# Fitting a minibinder to a plasmid maintenance killer protein

The starting design is a helical minibinder of 76 residues, and the modelling finds no convincing way to seat it on its target, a plasmid maintenance system killer protein from Coriobacteriaceae. Every structure and binding outcome here is computed, not measured.

Target sequence: MEILYANGRVKKICTSEKAAHKLFGGDDWLVKALHAKIQALDAAVSLRDILLQPSFHLHPLKNKGRSKLKGYYAIDVKGRSNAWRITLQPLDDNQEPFACTNIDEIAGVVRVVQIEQVSKHYG

Starting design: QEIEATPALIEMLKDHYNAMELEEKDGELEEFIELFYDLFKFFQLEQGEDEEYTEEEVAEFAAEFFIAVKAEVAAQ

Modelled complex:
């Protein structure tokens, strides 16, 4: 799939060992896990390939009151017990967000994702 | 309206401040304000909150956190 990045800082984290190493406090296994997940996203034909792999744990972010925050998803960096997540937004062929937020309905046609953040999840 | 300095928000800010390039770390409060805004947006998303803040409010909170985060990073 085509991978876009929300900003240059996120792109450096996802593509540079130095930046990822600093983010993960020197944990080289997290660096390797992150970059392996980025490589898998790049190699996937559509987001459905990622949805079908349980190790990614592709899931929607919670939306308790803001409709404009719908359509954001997370995947695990290293595993469900590890706190690190990659937050991404599926985009259509015009690089715009989908109106439909049901991932099961759109995953097969998602060929562009934007990585929004790599962060710890605390809940 | 105040932005709460929860341990989770502080730790997230520290991790990403550490990931900035050296020039960016020596650099500007403005770059930290952008970092804070981006991370605070996704922190609110994870918490399911939809409180709206002006750019001025976010900048004021970011300035307070900048001093604390920079000091904690330098101590490592």
């Amino acid at each position: 799939m085509e991978i876009l990045y929300a900003n240059g800082r996120v792109k450096k984290i996802c593509t540079s060992e130095k930046a990822a190493h600093k983010l993960f406090g020197g944990d080289d296994w997290l660096v390797k896990a992150l970059h392996a997940k980025i490589q898998a996203l790049d190699a996937a034909v559509s987001l459905r390939d990622i949805l079908l792999q349980p190790s990614f744990h592709l899931h929607p972010l919670k939306n308790k009151g803001r409709s404009k925050l719908k359509g954001y998803y997370a995947i695990d960096v290293k595993g469900r017990s590890n706190a690190w997540r990659i937050t991404l937004q599926p985009l259509d062929d015009n690089q715009e967000p989908f109106a439909c937020t049901n991932i099961d309905e759109i995953a097969g046609v998602v060929r562009v994702v934007q990585i929004e953040q790599v962060s710890k999840h605390y809940g | 309206q105040e932005i709460e300095a929860t341990p989770a928000l502080i730790e997230m800010l520290k991790d990403h401040y550490n990931a900035m390039e050296l020039e960016e770390k020596d650099g500007e409060l403005e770059e930290f304000i952008e970092l804070f805004y981006d991370l605070f947006k996704f922190f609110q998303l994870e918490q399911g909150e939809d409180e709206e803040y002006t750019e001025e409010e976010v900048a004021e909170f970011a300035a307070e956190f900048f001093i604390a985060v920079k000091a904690e990073v330098a101590a490592q």

Each candidate is made from the best design so far, the baseline, and compared with it. Residues belong to the binder unless marked as the target's.

## Candidate 1

Suppose we change Met12 to Phe and Ala19 to Ser in helix 1, and Phe61 to Met in helix 3. None has assignable contacts yet. Would that upgrade predicted binding?

Result: No, it is a downgrade. The binder still lacks a reliable placement, so contacts cannot explain why.

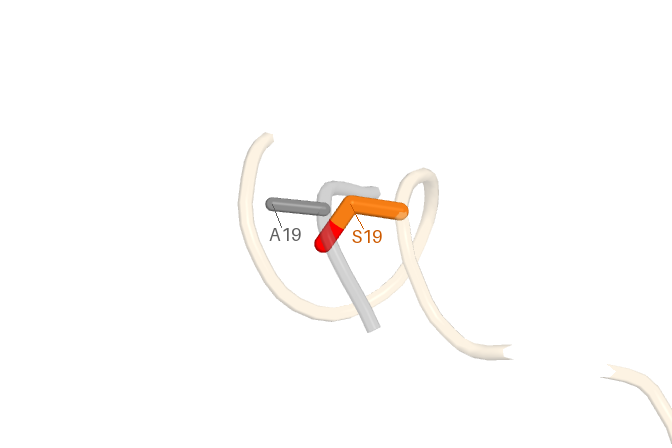
Ala19 to Ser, with the old binder overlaid on the new pose and no target residue close enough to draw; close-ups show old side chains gray, new ones orange and target residues blue. These views use one predicted model apiece and draw its polar contacts as dashes; the discussion ignores those that don't recur across predictions.

## Candidate 2

Is Met12 to Phe on its own, in the same unplaced helix 1, bad news for binding?

Result: Yes, the prediction is bad news. Trading a flexible side chain for an aromatic ring leaves the placement unresolved.

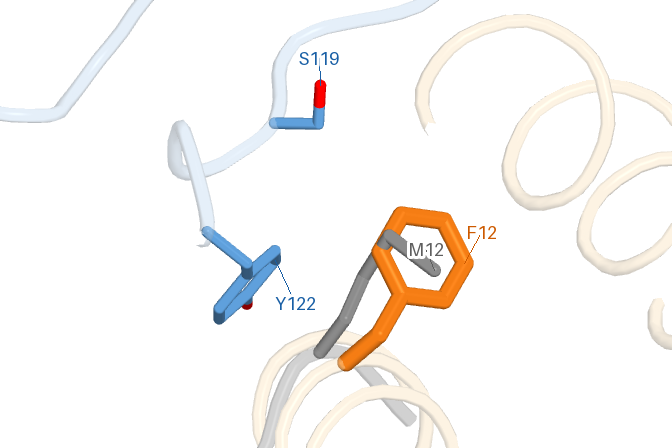
Met12 to Phe beside target Ser119 and Tyr122.

## Candidate 3

Glu11 in helix 1 also has no established partner. Does reversing its charge, Glu11 to Lys, strengthen or weaken the modelled complex?

Result: It weakens it. Again there is no trustworthy interface to interpret, and the starting design remains the baseline.

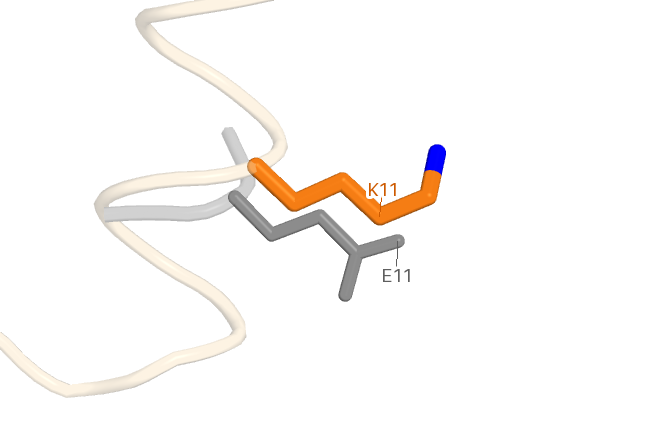
Glu11 to Lys, with the old binder overlaid on the new pose and no target residue in range.

## Candidate 4

Next come Met20 to Tyr and Glu23 to Phe in helix 1, with Leu39 to Gln in helix 2, all at positions without defined contacts. Is binding unchanged?

Result: No, predicted binding goes up sharply, and all three substitutions enter the baseline.

The binder now has a well-defined seat. Gln39 hydrogen-bonds to target Gln117 and the backbone of target Val118, and rests against target Ser119. Phe23 lies against target Lys22, while Tyr20 has no consistent target contact. Glutamine offers hydrogen bonds that leucine's side chain cannot, and an aromatic ring can cover lysine's hydrocarbon stem. Both plausibly help, though this candidate cannot apportion the credit.

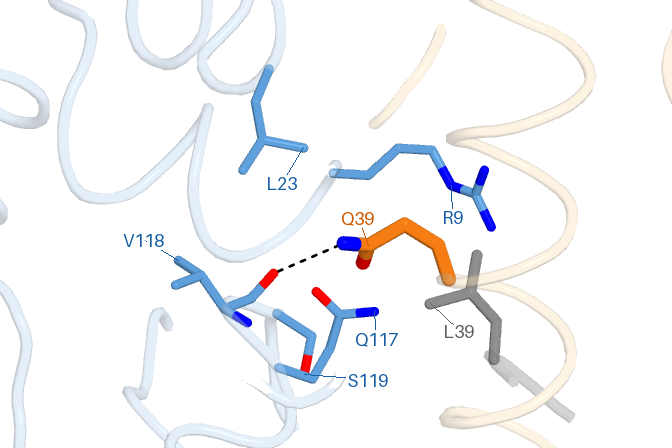
Leu39 to Gln among target Arg9, Leu23, Gln117, Val118 and Ser119.

## Candidate 5

Phe23 touches target Lys22, Asp38 in helix 2 forms a salt bridge with target Arg9, and Gln39 bonds to the target strand carrying Gln117. Do Phe23 to Glu, Asp38 to Gly and Gln39 to Glu damage binding?

Result: They do; predicted binding suffers badly. The binder no longer docks reliably. Three contact points change at once, and glycine may also loosen the helix.

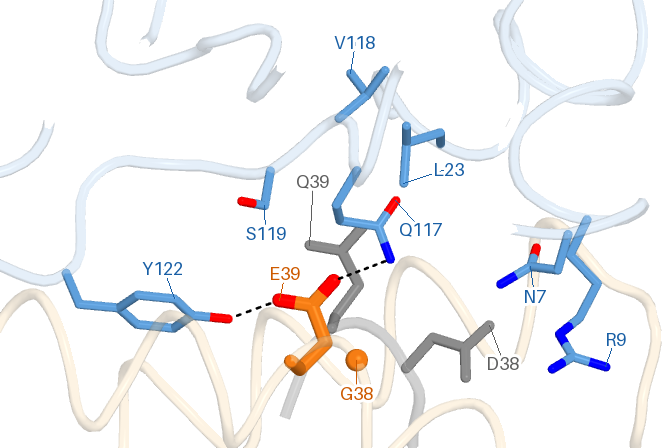
Gln39 to Glu and Asp38 to Gly near target Arg9, Leu23, Gln117 and Val118.

## Candidate 6

Val69 in helix 3 makes no lasting contact with the target. Would Val69 to Phe be an upgrade?

Result: No, it is a large predicted downgrade. Phe69 finds no steady partner either, but the binder shifts. Ala8, Glu11 and His16 gain contacts with target Tyr122, Lys120 and Leu23 respectively, while Asp15, Asn18 and Leu22 lose their packing against target Lys120, Gly25 and Lys22. The larger ring may disturb how the helices fit together, repositioning helix 1.

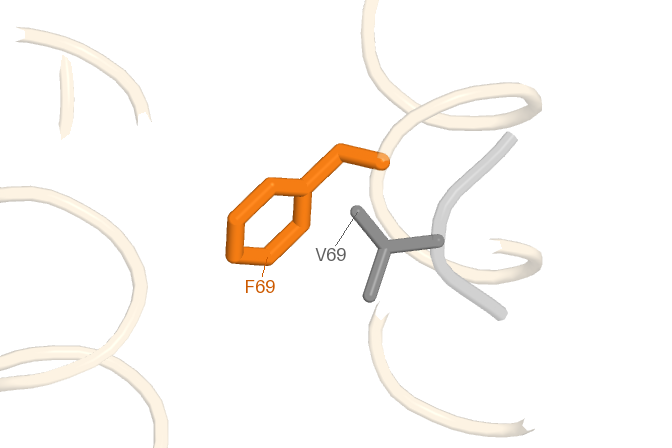
Val69 to Phe, with the old binder overlaid on the new pose and no target residue nearby.

## Candidate 7

Along helix 2, Gln39 holds the target strand, Leu45 meets target Ser67 and Leu69, and Glu46 hydrogen-bonds to target His121. Are Gln39 to Arg, Leu45 to Lys and Glu46 to Asp bad news?

Result: Yes, very bad news for predicted binding. No dependable pose remains. Added positive charge probably suits this lysine- and arginine-rich site poorly, and aspartate may be too short to reach the histidine.

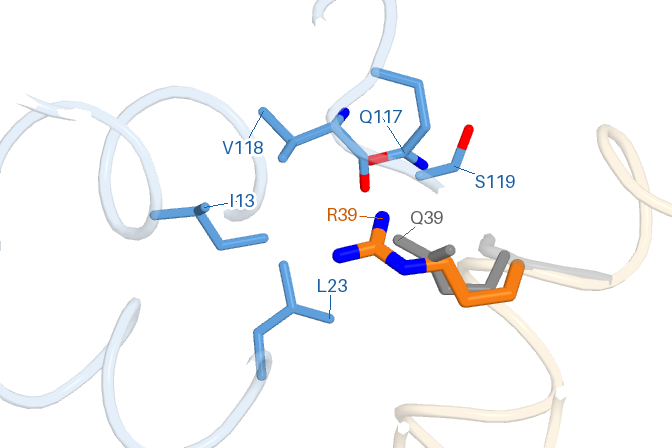
Gln39 to Arg, overlaid on the baseline pose, with target Ile13, Leu23, Gln117, Val118 and Ser119.

## Candidate 8

Asp26 in helix 1 forms a salt bridge with target Lys22. In helix 2, Phe42 nestles against target Leu69, Thr87 and Gln117, and Glu46 bonds to target His121. Do Asp26 to Asn, Phe42 to Tyr and Glu46 to Gln strengthen or weaken the complex?

Result: They are predicted to weaken it. Tyr42 hydrogen-bonds to target Thr87 and His121, and Gln46 to the target backbone at Lys120 and Tyr122. However, Asn26 only grazes target Lys22, and Ala19 loses contact with target Leu23. The new hydrogen bonds may not repay the removal of two negative charges facing a positive surface.

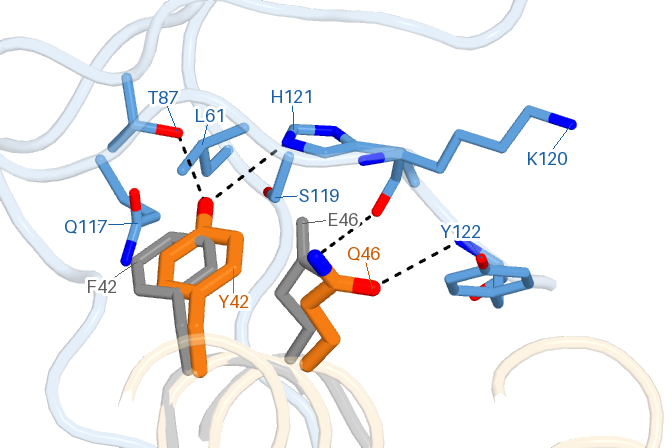
Phe42 to Tyr and Glu46 to Gln near target Thr87, Lys120, His121 and Tyr122.

## Candidate 9

Asp26 pairs with target Lys22, Glu34 in helix 2 pairs with target Arg9, and Phe42 covers the patch around target Thr87. Do Asp26 to Ser, Glu34 to Asp and Phe42 to Tyr leave binding unchanged?

Result: No, computed binding drops steeply. Ser26 scarcely reaches the lysine, and Asp34 touches the arginine without a salt bridge. Tyr42 again bonds to target Thr87 but gives up target Leu69. Broken charge pairs are a likely cost, though the tyrosine may contribute.

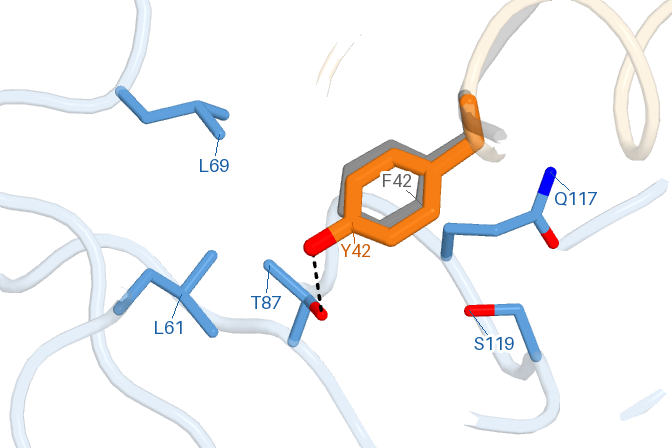
Phe42 to Tyr among target Leu61, Leu69, Thr87, Gln117 and Ser119.

## Candidate 10

Gln39 hydrogen-bonds to target Gln117 and the target backbone at Val118. Does Gln39 to Glu alone damage binding?

Result: It does; expected binding suffers greatly. Glu39 still touches target Ser119, but the hydrogen bonds disappear, and Leu35 parts from target Leu23. Glutamate has nearly the same shape as glutamine, yet its charged side chain cannot donate a hydrogen bond and is costly to bury. That suggests the neutral amide itself matters here.

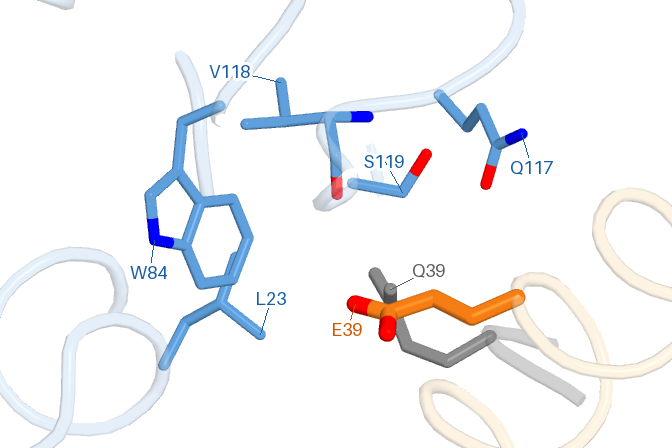
Gln39 to Glu with target Leu23, Trp84, Gln117, Val118 and Ser119.

## Candidate 11

In helix 1, Met12 leans on target Tyr122, and Leu22 on target Lys22 and Gly25. Glu49, in a loop, has no regular partner. Would Met12 to Phe, Leu22 to Lys and Glu49 to Tyr be an upgrade?

Result: No, the modelled downgrade is large. Phe12 and Lys22 keep the same neighbours, and Tyr49 stays unengaged. Glu11 gains a salt bridge to target Lys120 and Gln39 reaches target Leu23, while Asn18 loses target Gly25. These contacts hardly explain the drop, although the new lysine may be repelled by the target's Lys22.

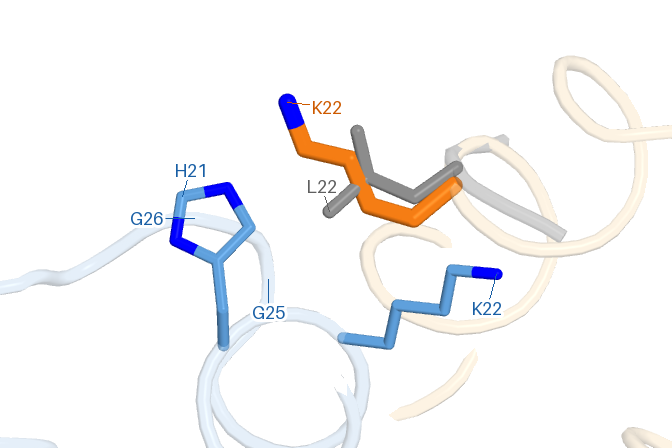
Leu22 to Lys beside target His21, Lys22, Gly25 and Gly26.

## Candidate 12

Glu11 in helix 1 and Phe43 in helix 2 both touch target Tyr122, while Glu46 engages target His121. Are Glu11 to Gln, Phe43 to Met and Glu46 to Asp bad news for binding?

Result: Yes, the prediction is much worse. The placement becomes uncertain. Losing a charge, an aromatic ring and some reach may together undo the hold on the target's C-terminal end.

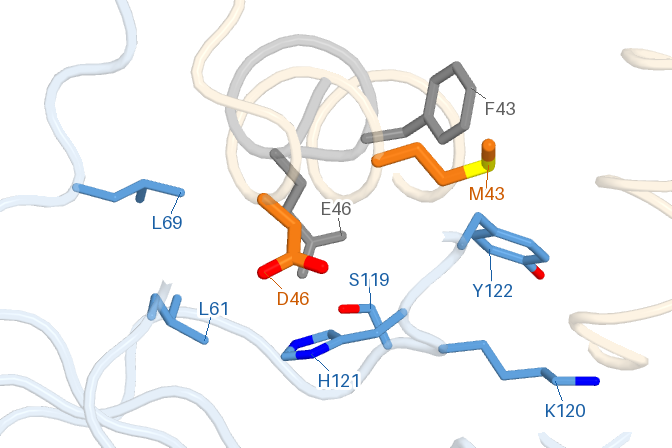
Glu46 to Asp and Phe43 to Met, overlaid on the baseline pose, near target Lys120, His121 and Tyr122.

## Candidate 13

Leu45 in helix 2 sits against target Leu69, and its backbone hydrogen-bonds to target Ser67. Does Leu45 to Ile strengthen or weaken the complex?

Result: It does neither; predicted binding is about the same, and the baseline keeps leucine. Ile45 lacks the backbone bond but contacts target Lys68 and Leu69, so a similar hydrophobic side chain seems to make an even trade.

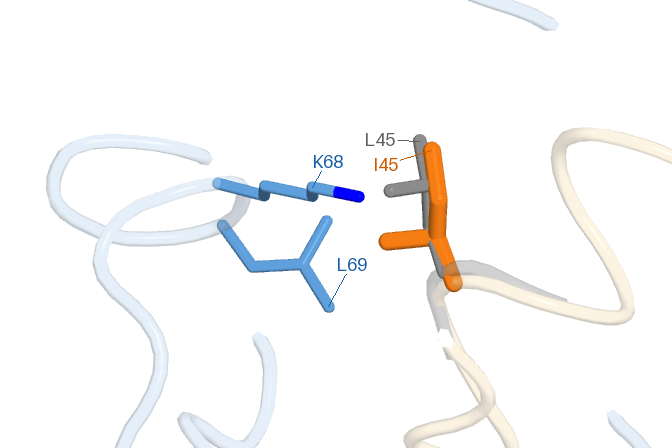
Leu45 to Ile beside target Lys68 and Leu69.

## Candidate 14

Ala19 in helix 1 and Leu35 in helix 2 both meet target Leu23, while Phe43 meets target Tyr122. Do Ala19 to Val, Leu35 to Ala and Phe43 to Leu leave binding unchanged?

Result: No, predicted binding falls a long way. The binder loses its clear placement. All three replacements are hydrophobic, which points to shape: valine may crowd the target, while alanine and leucine may leave gaps.

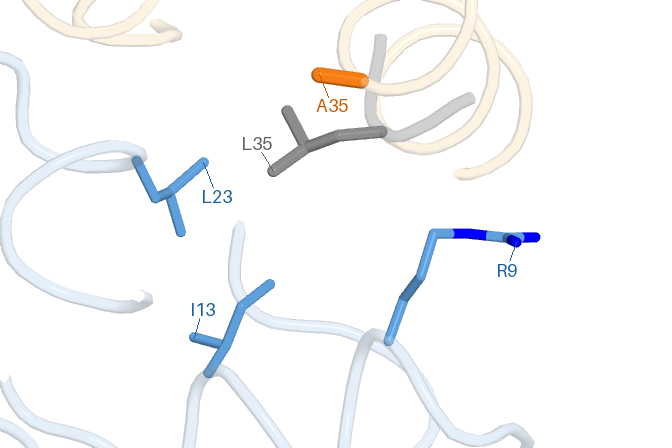
Leu35 to Ala, overlaid on the baseline pose, with target Arg9, Ile13 and Leu23.

## Candidate 15

Ile33 lies in helix 2 without a persistent target contact. Does Ile33 to Tyr damage binding?

Result: It doesn't; predicted binding improves, and Tyr33 joins the baseline. The tyrosine does not consistently touch the target either. Farther along the helix, however, Phe42 gains contact with target His121, and Glu46 hydrogen-bonds to the backbone of target Tyr122. The benefit looks indirect, perhaps an adjustment in how helix 2 sits.

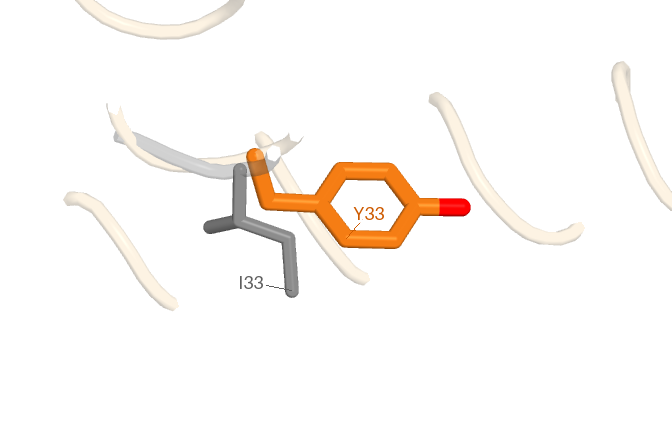
Ile33 to Tyr, with no target residue close enough to draw.

## Candidate 16

Asp26 pairs with target Lys22, and Phe42 touches target Leu69, Thr87, Gln117 and His121. Gly48, in a loop, just brushes the target from Lys64 through Ser67. Would Asp26 to Tyr, Phe42 to Leu and Gly48 to Met be an upgrade?

Result: No, they bring a severe predicted downgrade. No reliable docking survives. The missing charge, the lost ring at position 42 and new bulk beside the target loop could each contribute.

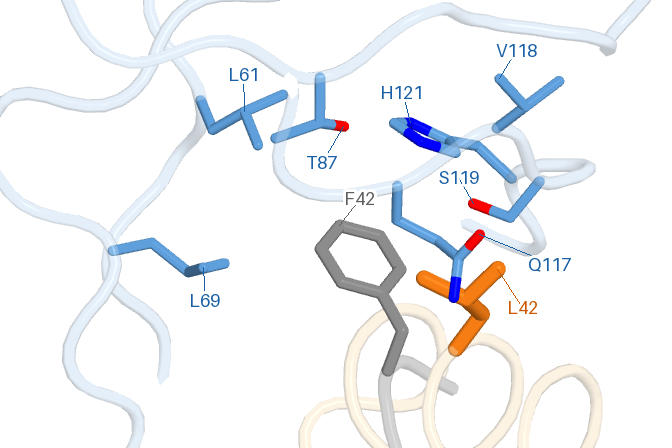
Phe42 to Leu, overlaid on the baseline pose, among target Leu69, Thr87, Gln117 and His121.

## The final design

Candidate 15 is the best overall, with far better predicted binding than the start and a confidently modelled interface. It carries Met20 to Tyr, Glu23 to Phe, Ile33 to Tyr and Leu39 to Gln.

Final sequence: QEIEATPALIEMLKDHYNAYELFEKDGELEEFYELFYDQFKFFQLEQGEDEEYTEEEVAEFAAEFFIAVKAEVAAQ

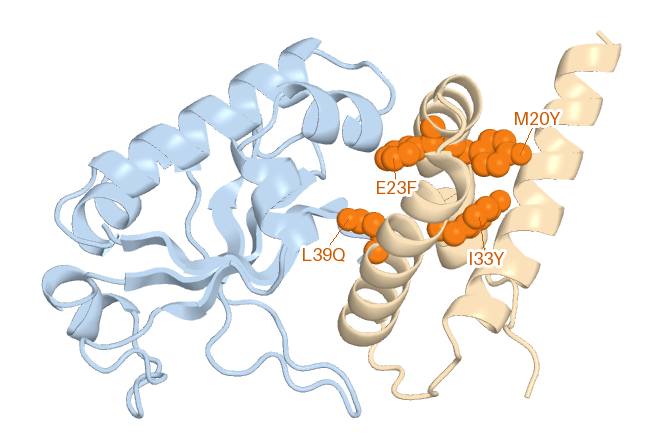
The whole final complex, with the target pale blue, the binder pale orange and side chains that differ from the start as orange spheres.

## What this target wants

The predictions favor a binder that presents helices 1 and 2, with a neutral amide at position 39 to hydrogen-bond with the target strand at Gln117 and Val118. This preference has the most direct support, since glutamate alone is so costly there.

Around it, they favor closely fitted nonpolar side chains: small Ala19 and larger Leu35 against target Leu23, Leu22 and Phe23 along target Lys22, aromatic Phe42 by target Leu69 and Thr87, and Met12 and Phe43 against target Tyr122. Position 45 accepts leucine or isoleucine.

They also favor acids facing the target's positive charges. Asp15 pairs with target Lys120, Asp26 and Glu28 with target Lys22, Glu31 with target Lys12, Asp38 with target Arg9, and Asp50 with target Arg66, while Glu46 reaches target His121 and Tyr122. These packing and charge preferences rest mostly on modelled contacts and combined substitutions, so each is less certain individually.

Positions without steady target contacts count too, with tyrosine favored at 33 and phenylalanine strongly disfavored at 69. At the interface itself, the predictions argue against charging position 39, removing or shortening the contacting acids, adding lysine near the target's positive residues, and resizing several fitted hydrophobic side chains together.